The target is an OsmC family protein from Nakamurella: MADPRHPRPVDPLDPVADTGRVRVDRTGPGRYAAGNGRATAIPIGLAGSAGAYSPTELLRIALAGCVGLSADHVVSRRLGGESEVSIAVTGDHDPVERRFTRLASTMTLDLSGLDPQAQEQLRAVVTRAVHRYCTVGRTLEHATPVPLAVVGSA

The starting binder is an antibody Fv, with VH and VL each numbered sequentially: VH: EVQLLESGGGLVQPGGSLRLSCAASGFTFSYTTMSWVRQAPGKGLEWVSAIDFLEGETYYADSVKGRFTISRDNSKNTLYLQMNSLRAEDTAVYYCAKFDWAEIEDTFWGQGTLVTVSS VL: DIVMTQSPDSLAVSLGERATINCKSSQSLLDTVLNENDLAWYQQKPGQPPKLLIYWASDRLSGVPDRFSGSGSGTDFTLTISSLQAEDVAVYYCQQFYSTTVTFGQGTKVEIK

Co-folded model of the target and the binder:
């Protein structure tokens, strides 16, 4: 069943490319709201702001979500679609260069229902799935140009 | 059990168009990379196109790029191949296949549908 | 695109004898992060879709007889049938899935001599 806040397209020939535009609009001093036209807006603020995520938190959240979604099918096949899955992302930050030098993901699963061979197989297939499918992770591991253009609205 | 049922094949004139469908069941279609592979009569296998599940990226063999469009409808568990500007060399059995770069052992092929391009 | 070249194009082997099929890729299929070769072998009998035999160059799919084995790494790969049986008469294809644009070898027809 499609999420009523995020309905799936009904046209079989209407491609939904995840390379489309997202936008962030200012809602006040130091506060922005992000949207994609489909989901609840995400509040963005300075680090530590109440009720908002910082940009570097959203970067880590994007990686964590991509890790989870990239392996979701292989986890569901082995542990069921209702199994608990948690992904944590930590980063090493270089304040001089103002960037993360390392982002590490940890996926936590309940493996107690699997024998040791099945546990090892699940770890291997999750690792392959993330390596093969995670666009966010692959983008972070390669230099990606991020040009900025400043234009007037009128 | 996994099932892939291709349909939409037939006889078409050069320059014409045809849309193939592949009805899928027995697996989580929305989280599966899908592909089309073809085989001309008496010839080997030629991979045609694929569409991934995560970002909806599409991939095409050079021989069909610009003429064929792969798409999917996850709500109907159906894969499509729109074939335009058809040529005699596109004559082949077209197989639908589920394919997963992370779990290649789970690959499964349909029975195929015949496309014949002739005047 | 990665070009896959098989040799020979056809092979006639006596029942019970060894059949050897070679596959060469135009570039390495070794994924150095996973340390895996992205190479598969398929068997196709007349009127049937292809069936997967070997994946990751050397891993045999469940239910495939032990007489089938795969070997090789990088650019050079081999499928071996240690003792050819009548039911092994088929066309065999190697496939690379290293690239997002998958390609097959041209096929090797195996017959009983």
């Amino acid at each position: 069943m499609a999420d009523p806040r995020h309905p799936r397209p009904v046209d079989p020939l209407d491609p939904v490319a995840d390379t489309g535009r997202v936008r962030v609009d200012r809602t006040g001093p130091g506060r922005y709201a992000a949207g994609n036209g489909r989901a609840t807006a995400i509040p963005i603020g300075l680090a530590g702001s109440a009720g908002a995520y910082s940009p570097t938190e959203l970067l880590r959240i994007a990686l964590a979500g991509c890790v989870g979604l990239s392996a979701d099918h292989v986890v569901s096949r082995r542990l069921g679609g209702e199994s608990e899955v948690s992904i944590a992302v930590t980063g090493d930050h270089d304040p001089v260069e103002r960037r993360f030098t390392r982002l590490a993901s940890t996926m936590t699963l309940d493996l107690s229902g699997l024998d040791p061979q099945a546990q090892e197989q699940l770890r291997a297939v999750v690792t392959r799935a993330v390596h093969r499918y995670c666009t966010v992770g692959r983008t972070l591991e390669h230099a990606t140009p991020v040009p900025l253009a400043v234009v007037g609205s009128a | 059990e996994v099932q892939l049922l291709e349909s939409g094949g037939g006889l078409v004139q050069p320059g014409g168009s045809l849309r193939l469908s592949c009805a899928a069941s027995g697996f989580t279609f929305s989280y599966t990379t899908m592909s089309w592979v073809r085989q001309a009569p008496g010839k080997g296998l030629e991979w045609v196109s694929a569409i991934d599940f995560l970002e909806g990226e599409t991939y095409y063999a050079d021989s069909v790029k610009g003429r064929f469009t792969i798409s999917r409808d996850n709500s109907k568990n159906t894969l499509y191949l729109q074939m335009n500007s058809l040529r005699a060399e596109d004559t082949a059995v077209y197989y639908c296949a589920k394919f997963d770069w992370a779990e290649i052992e789970d690959t499964f092929w349909g029975q195929g549908t015949l496309v014949t391009v002739s005047s | 695109d990665i070009v896959m070249t098989q040799s020979p194009d056809s092979l006639a082997v006596s029942l019970g004898e060894r059949a050897t099929i070679n596959c060469k890729s135009s570039q390495s299929l070794l994924d150095t992060v996973l340390n895996e070769n992205d190479l598969a072998w398929y068997q196709q009998k007349p009127g049937q879709p292809p069936k997967l035999l070997i994946y990751w160059a050397s891993d045999r799919l469940s239910g495939v007889p032990d007489r089938f084995s795969g070997s090789g790494s990088g650019t050079d790969f081999t499928l071996t049938i240690s003792s050819l049986q009548a039911e092994d008469v088929a066309v065999y294809y190697c496939q690379q899935f290293y690239s997002t644009t998958v390609t097959f070898g041209q096929g090797t027809k195996v017959e009983i001599k």

None of these binders has been made or tested; all structures and binding effects are predictions.

What is the verdict on VH phenylalanine 53 to glutamine with VL leucine 34 to phenylalanine: tighter, looser or the same binding?

Result: Predicted binding is looser, so the starting design remains the baseline. VH Phe53 lies against target His73 and Tyr133, whereas the polar Gln53 keeps only Tyr133. VL Phe34 meets target Thr127, Arg128 and His131, just as leucine does. The binder shifts, and VH Ala102 loses its backbone hydrogen bond to target Arg128. These losses may explain the decline, but either substitution could be responsible.

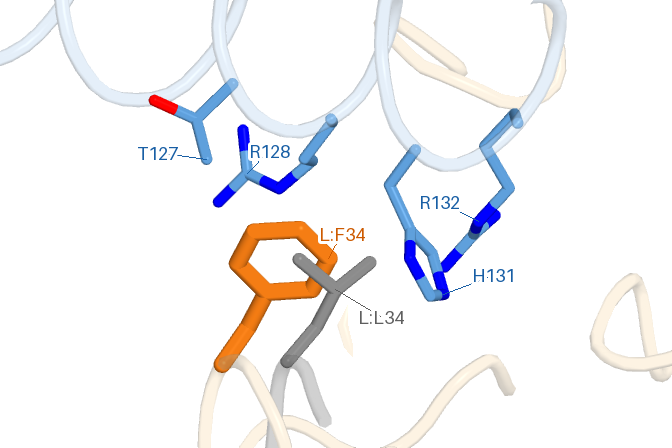
VL leucine 34 to phenylalanine, with the old side chain gray, the new one orange, and target Thr127, Arg128, His131 and Arg132 blue. Here and below, any dashes link polar atoms that lie close in one sampled model; some don't hold up in repeat predictions, and the text doesn't count them.

What does VL aspartate 38 to tryptophan do to affinity for the target?

Result: It leaves predicted affinity about unchanged, and the baseline stays. A salt bridge to target Arg132 gives way to glancing contact with His131 and Arg132. The binder also moves, breaking the backbone hydrogen bond between VH Ala102 and target Arg128. This salt bridge seems dispensable, perhaps because VL Asp31 also pairs with the same arginine.

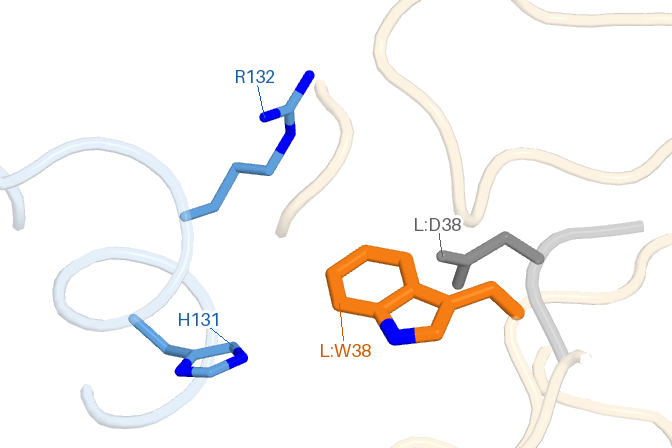
VL aspartate 38 to tryptophan, beside target His131 and Arg132.

Does VL serine 99 to threonine sacrifice binding strength?

Result: No, predicted strength is preserved, though the substitution is not kept. Neither residue makes lasting contact with the target, so the added methyl group probably has nothing to act on.

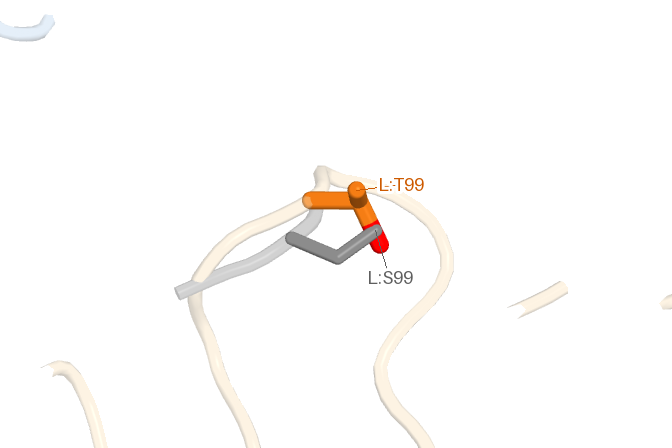
VL serine 99 to threonine, with no target residue near enough to be drawn.

What does VH alanine 102 to tryptophan do to the strength of the complex?

Result: It is predicted to weaken the complex and is dropped. VH Ala102, in CDR-H3, nestles against target Arg128 and Ala129 and forms a backbone hydrogen bond to Arg128. With tryptophan, the binder cannot be placed reliably. A likely inference is that the loop needs a small side chain to lie this close to the target helix.

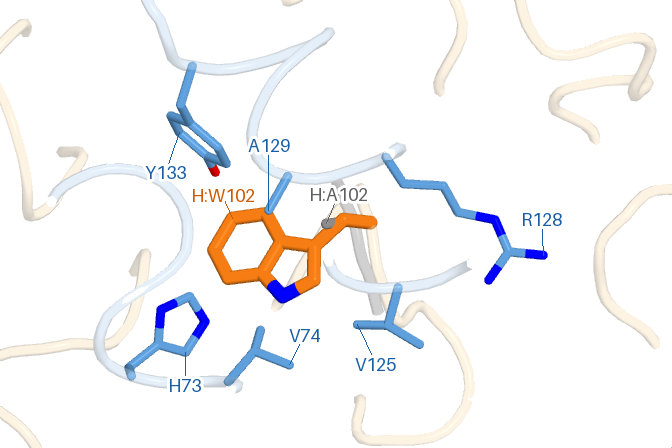
VH alanine 102 to tryptophan, among target His73, Val74, Val125, Arg128, Ala129 and Tyr133.

Is VH leucine 54 to isoleucine good or bad for binding?

Result: Neither, by prediction, and the baseline stands. VH Leu54 touches target Leu69, Ser70 and Tyr133, and Ile54 keeps the latter two. A hydrophobic side chain of equal size apparently serves about as well despite its different branching.

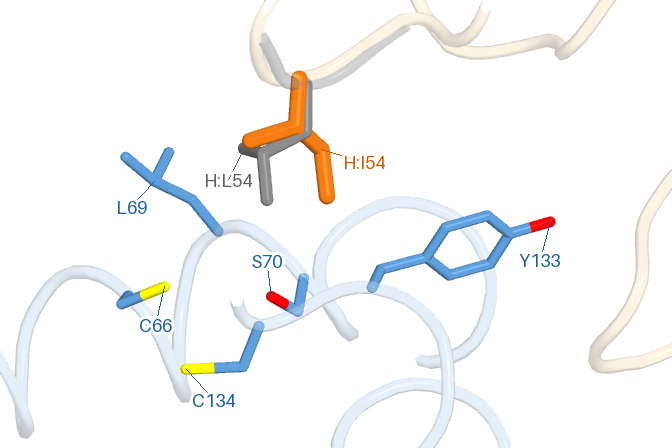
VH leucine 54 to isoleucine, near target Leu69, Ser70 and Tyr133.

A design combines VH aspartate 100 to phenylalanine, VH alanine 102 to methionine, VL aspartate 31 to serine and VL aspartate 38 to threonine. Should you be worried or hopeful about binding?

Result: Worried, as binding is predicted to worsen greatly; the design is discarded. In the baseline, VH Asp100 hydrogen-bonds to target His73 and Tyr133, and both VL aspartates form salt bridges with target Arg132. The substitutions remove all these carboxylates and enlarge the closely fitted VH Ala102. No dependable structure emerges, so lost polar pairing and crowding are both plausible causes.

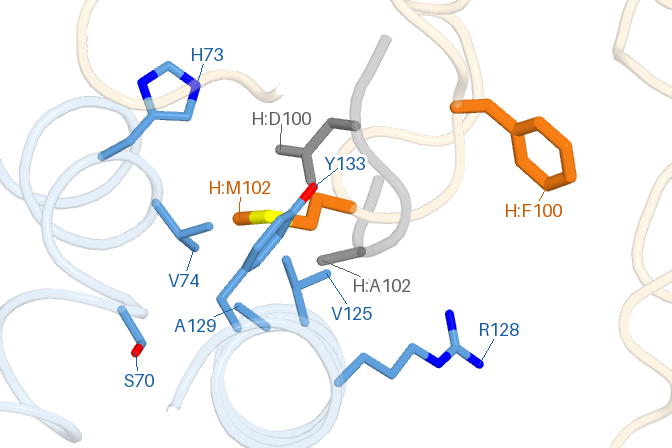
VH alanine 102 to methionine and aspartate 100 to phenylalanine, near target His73, Arg128, Ala129 and Tyr133.

Is binding tighter, looser or the same with VH leucine 54 to isoleucine plus VH glutamate 57 to aspartate?

Result: Computed binding is about the same, and neither substitution is adopted. VH Ile54 again keeps target Ser70 and Tyr133 while losing Leu69. VH Glu57 only grazes target Thr19, so little seems to be lost when the shorter aspartate has no regular partner.

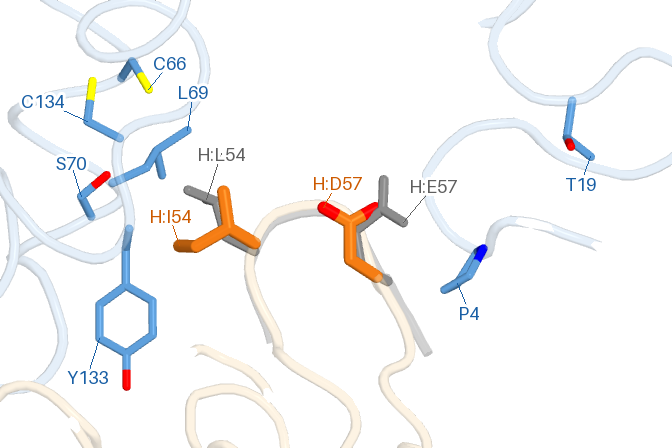
VH leucine 54 to isoleucine and glutamate 57 to aspartate, near target Thr19, Leu69, Ser70 and Tyr133.

How does affinity respond to VH phenylalanine 53 to leucine with VH glutamate 57 to asparagine?

Result: Predicted affinity is roughly unchanged, so the baseline holds. VH Leu53 keeps target His73 but gives up Tyr133, and VH Asn57 loses the faint contact with target Thr19. In this pairing, a nonaromatic hydrophobic residue appears sufficient at VH position 53.

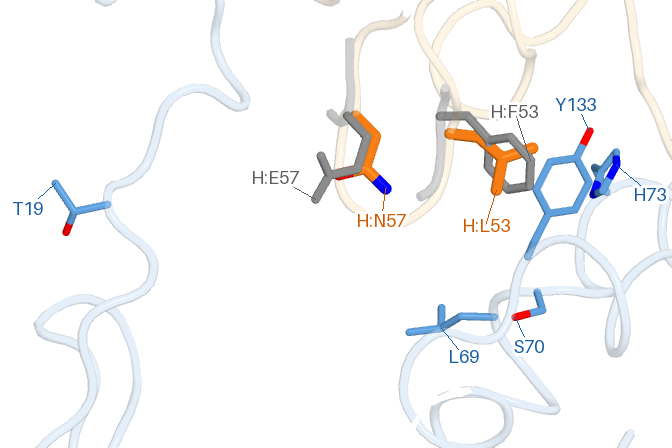
VH phenylalanine 53 to leucine and glutamate 57 to asparagine, near target Thr19, His73 and Tyr133.

Do VH threonine 33 to alanine and VH aspartate 100 to glutamate together cost binding strength?

Result: No, modelled strength is maintained, and the baseline is unchanged. VH Ala33 gives up only a marginal contact with target Tyr133. VH Glu100 preserves the hydrogen bonds to target His73 and Tyr133 and adds packing against His73, suggesting that either acid can do this job.

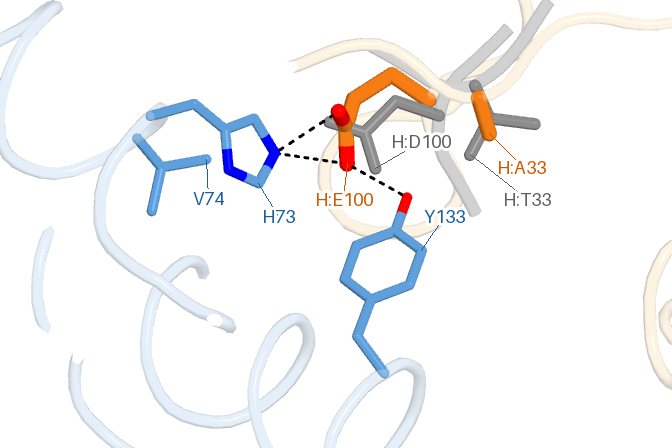
VH aspartate 100 to glutamate and threonine 33 to alanine, beside target His73, Val74 and Tyr133.

How does VL valine 33 to leucine affect the strength of the complex?

Result: Nothing notable is predicted, and valine stays. Both side chains rest on target His131, so the extra hydrophobic bulk finds no new partner.

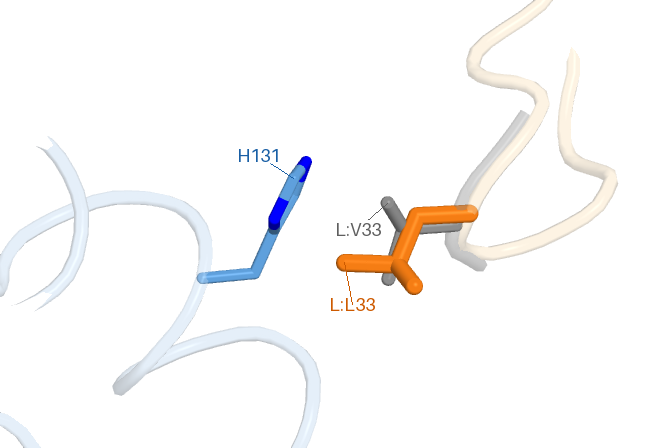
VL valine 33 to leucine beside target His131, with the old binder overlaid on the new pose.

Good or bad for binding: VH threonine 33 to tyrosine, VH phenylalanine 53 to tyrosine, VH alanine 102 to lysine and VL leucine 34 to isoleucine?

Result: Very bad, by prediction, and none is kept. The binder has no trustworthy placement from which to read new contacts. VH Lys102 would put a long, positive side chain where alanine fits against target Arg128, which could cause crowding and repulsion. The other substitutions, at positions facing target Tyr133, His73 and His131, may also contribute.

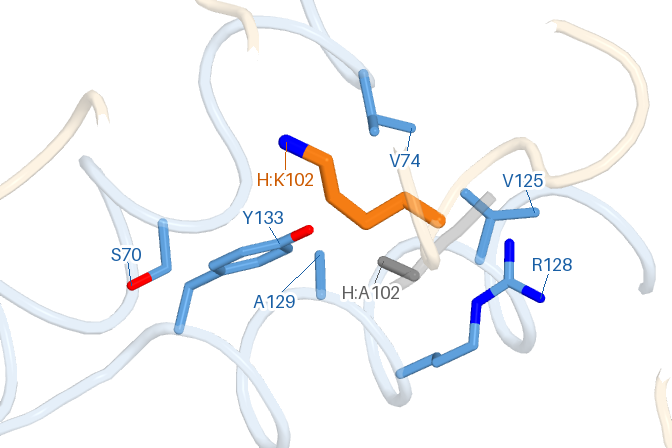
VH alanine 102 to lysine, near target Val74, Val125, Arg128, Ala129 and Tyr133.

Consider VH phenylalanine 53 to valine, VH aspartate 100 to glutamate, VH alanine 102 to glutamate and VL phenylalanine 97 to aspartate. Is there cause for concern about binding, or for optimism?

Result: Concern, since binding is expected to worsen; the baseline remains. The modelled arrangement is too uncertain to show what replaces the old contacts. VH Glu100 is tolerated in an earlier design, whereas enlarging VH Ala102 is again suspect, even with a charge complementary to target Arg128. Removing the rings at VH Phe53, against target His73 and Tyr133, and VL Phe97, at the edge of target Arg132, could matter too.

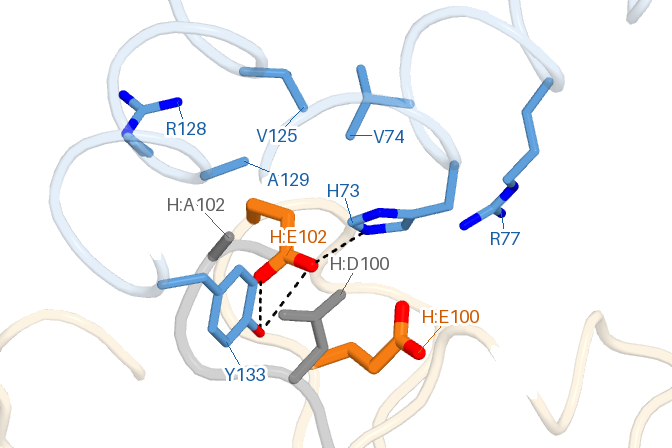
VH alanine 102 to glutamate and aspartate 100 to glutamate, near target His73, Arg77, Arg128 and Tyr133.

What is the verdict on VH tyrosine 31 to leucine, VH tryptophan 101 to tyrosine, VL valine 33 to lysine and VL tyrosine 98 to phenylalanine: tighter, looser or the same?

Result: Predicted binding is tighter, and this design becomes the baseline. VL Lys33 keeps the packing against target His131 and adds a salt bridge to Glu141. VL Phe98 forms a backbone hydrogen bond to target Arg132, which tyrosine only brushes. VH Leu31 contacts target Asp72 instead of His73, while VH Tyr101 preserves tryptophan's contacts with target Arg132 and Tyr133. As the binder shifts, target Ser70 passes from VH Leu54 to VH Phe53. The new charge pair is an attractive explanation, but no single substitution can take the credit.

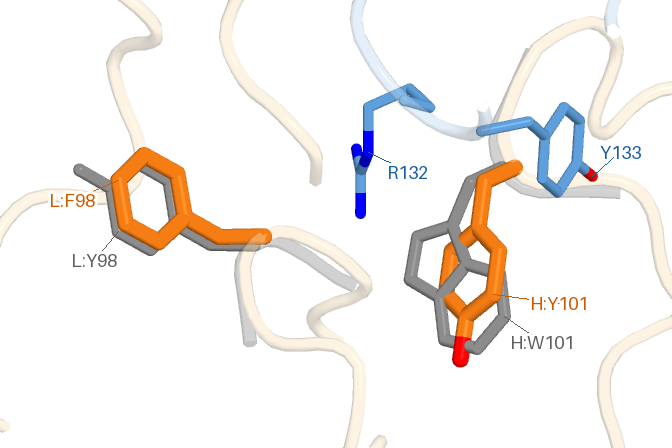
VH tryptophan 101 to tyrosine and VL tyrosine 98 to phenylalanine, beside target Arg132 and Tyr133.

What do VH aspartate 52 to phenylalanine and VH leucine 54 to isoleucine do to affinity?

Result: They raise predicted affinity, and both join the baseline. VH Phe52 lies against target Tyr133, as aspartate does, but offers an aromatic surface without the cost of burying a charge. VH Ile54 touches target Leu69 and Ser70, where leucine in the preceding baseline reaches only Leu69. Isoleucine's earlier neutrality hints that phenylalanine matters more, although the two are not separated in this background.

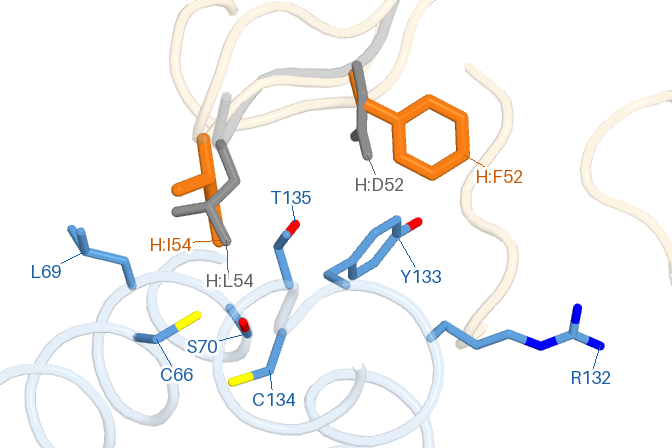
VH leucine 54 to isoleucine and aspartate 52 to phenylalanine, near target Leu69, Ser70 and Tyr133.

Is binding strength sacrificed by VH leucine 31 to tyrosine, VH alanine 102 to tyrosine, VL lysine 33 to arginine and VL phenylalanine 98 to tyrosine?

Result: Yes, predicted strength falls sharply, and the design is set aside. In a shifted complex, VH Tyr102 extends beyond target Arg128 and Ala129 to Val74, Val125 and Tyr133. VH Tyr31 hydrogen-bonds to target Asp72, and VL Arg33 keeps the bridge to target Glu141 while adding a hydrogen bond to His131. VL Tyr98 loses the backbone hydrogen bond to target Arg132. These mostly richer contacts do not explain the fall, though strain from bulk at VH position 102 would fit the earlier designs.

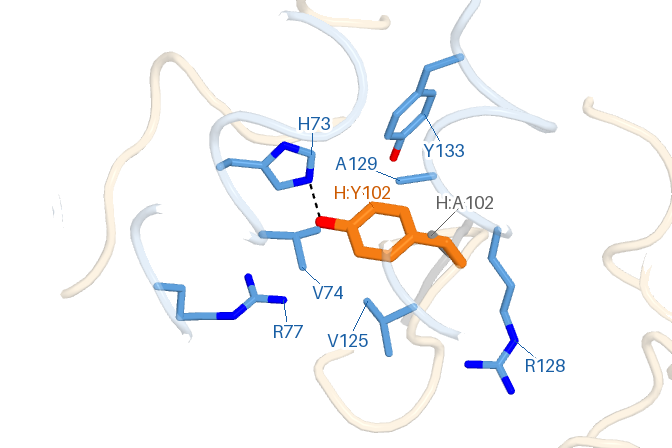
VH alanine 102 to tyrosine, among target Val74, Val125, Arg128, Ala129 and Tyr133.

What does VH glutamate 103 to aspartate do to the strength of the complex?

Result: It strengthens the modelled complex and enters the baseline. VH Asp103 retains the salt bridges to target Arg77 and Arg78 and touches Val74 as well as Val125. Elsewhere, VH Leu31 gains a backbone hydrogen bond to target His73, and VH Phe53 and Ile54 gain packing against target His73 and Tyr133, respectively. Packing is lost between VH Tyr101 and target Arg132, and between VL Asp31 and target His131. The shorter acid may let VH settle closer while keeping its charge pairs.

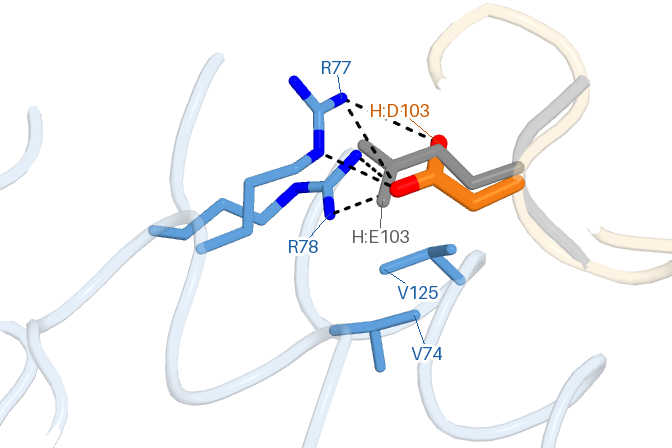
VH glutamate 103 to aspartate beside target Val74, Arg77, Arg78 and Val125, with the old binder overlaid on the new pose.

Is it good or bad for binding to combine VH tyrosine 101 to valine, VH alanine 102 to tryptophan, VH aspartate 106 to tryptophan and VL phenylalanine 98 to glycine?

Result: Very bad for predicted binding, so the baseline is retained. VH Val101 loses tyrosine's backbone hydrogen bonds to target Arg132 and Tyr133, while VH Trp102 spreads onto those residues. VH Trp106 touches target Arg77 but cannot form aspartate's salt bridge, and VL Gly98 only skims target Arg132. The binder moves, losing the links from VH Phe53 to target His73, VH Asp100 to target Tyr133, and VL Glu36 to target Arg132. Disruption of CDR-H3 is the likely cause, though the individual shares are unknown.

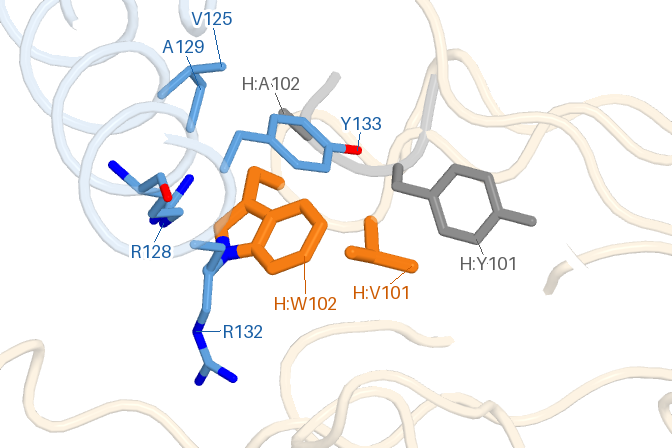
VH alanine 102 to tryptophan and tyrosine 101 to valine, near target Arg128, Ala129, Arg132 and Tyr133.

The best design overall carries VH Leu31, Phe52, Ile54, Tyr101 and Asp103 with VL Lys33 and Phe98. Its interface is modelled with confidence, and it is predicted to bind far better than the starting design.

Its sequence is: VH: EVQLLESGGGLVQPGGSLRLSCAASGFTFSLTTMSWVRQAPGKGLEWVSAIFFIEGETYYADSVKGRFTISRDNSKNTLYLQMNSLRAEDTAVYYCAKFDYADIEDTFWGQGTLVTVSS VL: DIVMTQSPDSLAVSLGERATINCKSSQSLLDTKLNENDLAWYQQKPGQPPKLLIYWASDRLSGVPDRFSGSGSGTDFTLTISSLQAEDVAVYYCQQFFSTTVTFGQGTKVEIK

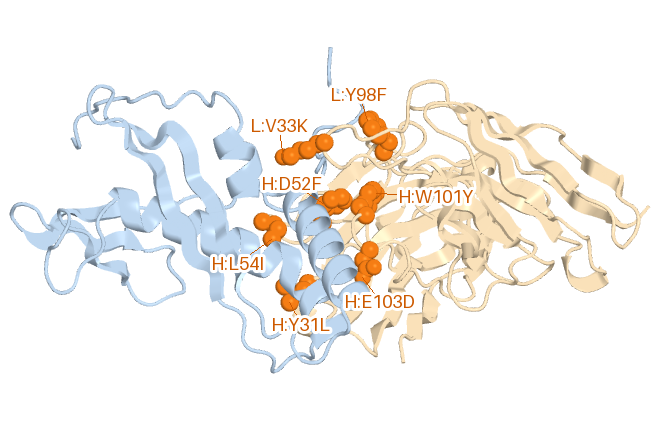
The whole final complex, with the target pale blue, the binder pale orange and the side chains that differ from the start as orange spheres.

The predictions favor a binder that meets this target's arginines with acids: VH Asp103 at target Arg77 and Arg78, VH Asp106 at target Arg77, and VL Asp31, Glu36 and Asp38 around target Arg132, with VL Glu36 also reaching target Arg128. Aspartate outperforms glutamate at VH position 103, the only gain traced to a single substitution, while VL Asp38 appears replaceable. A positive residue seems to suit VL position 33, opposite target Glu141.

Around target Leu69, Ser70, His73 and Tyr133, the predictions favor aromatic or hydrophobic side chains at VH positions 52 to 54, an aromatic residue at VH 101 and a hydrogen-bonding acid at VH 100. They disfavor stripping several interface acids at once, though that evidence comes from a combined design. Most consistently, they favor keeping VH Ala102 small: every design that enlarges it has weaker predicted binding, even when it adds contacts, although only tryptophan is examined alone.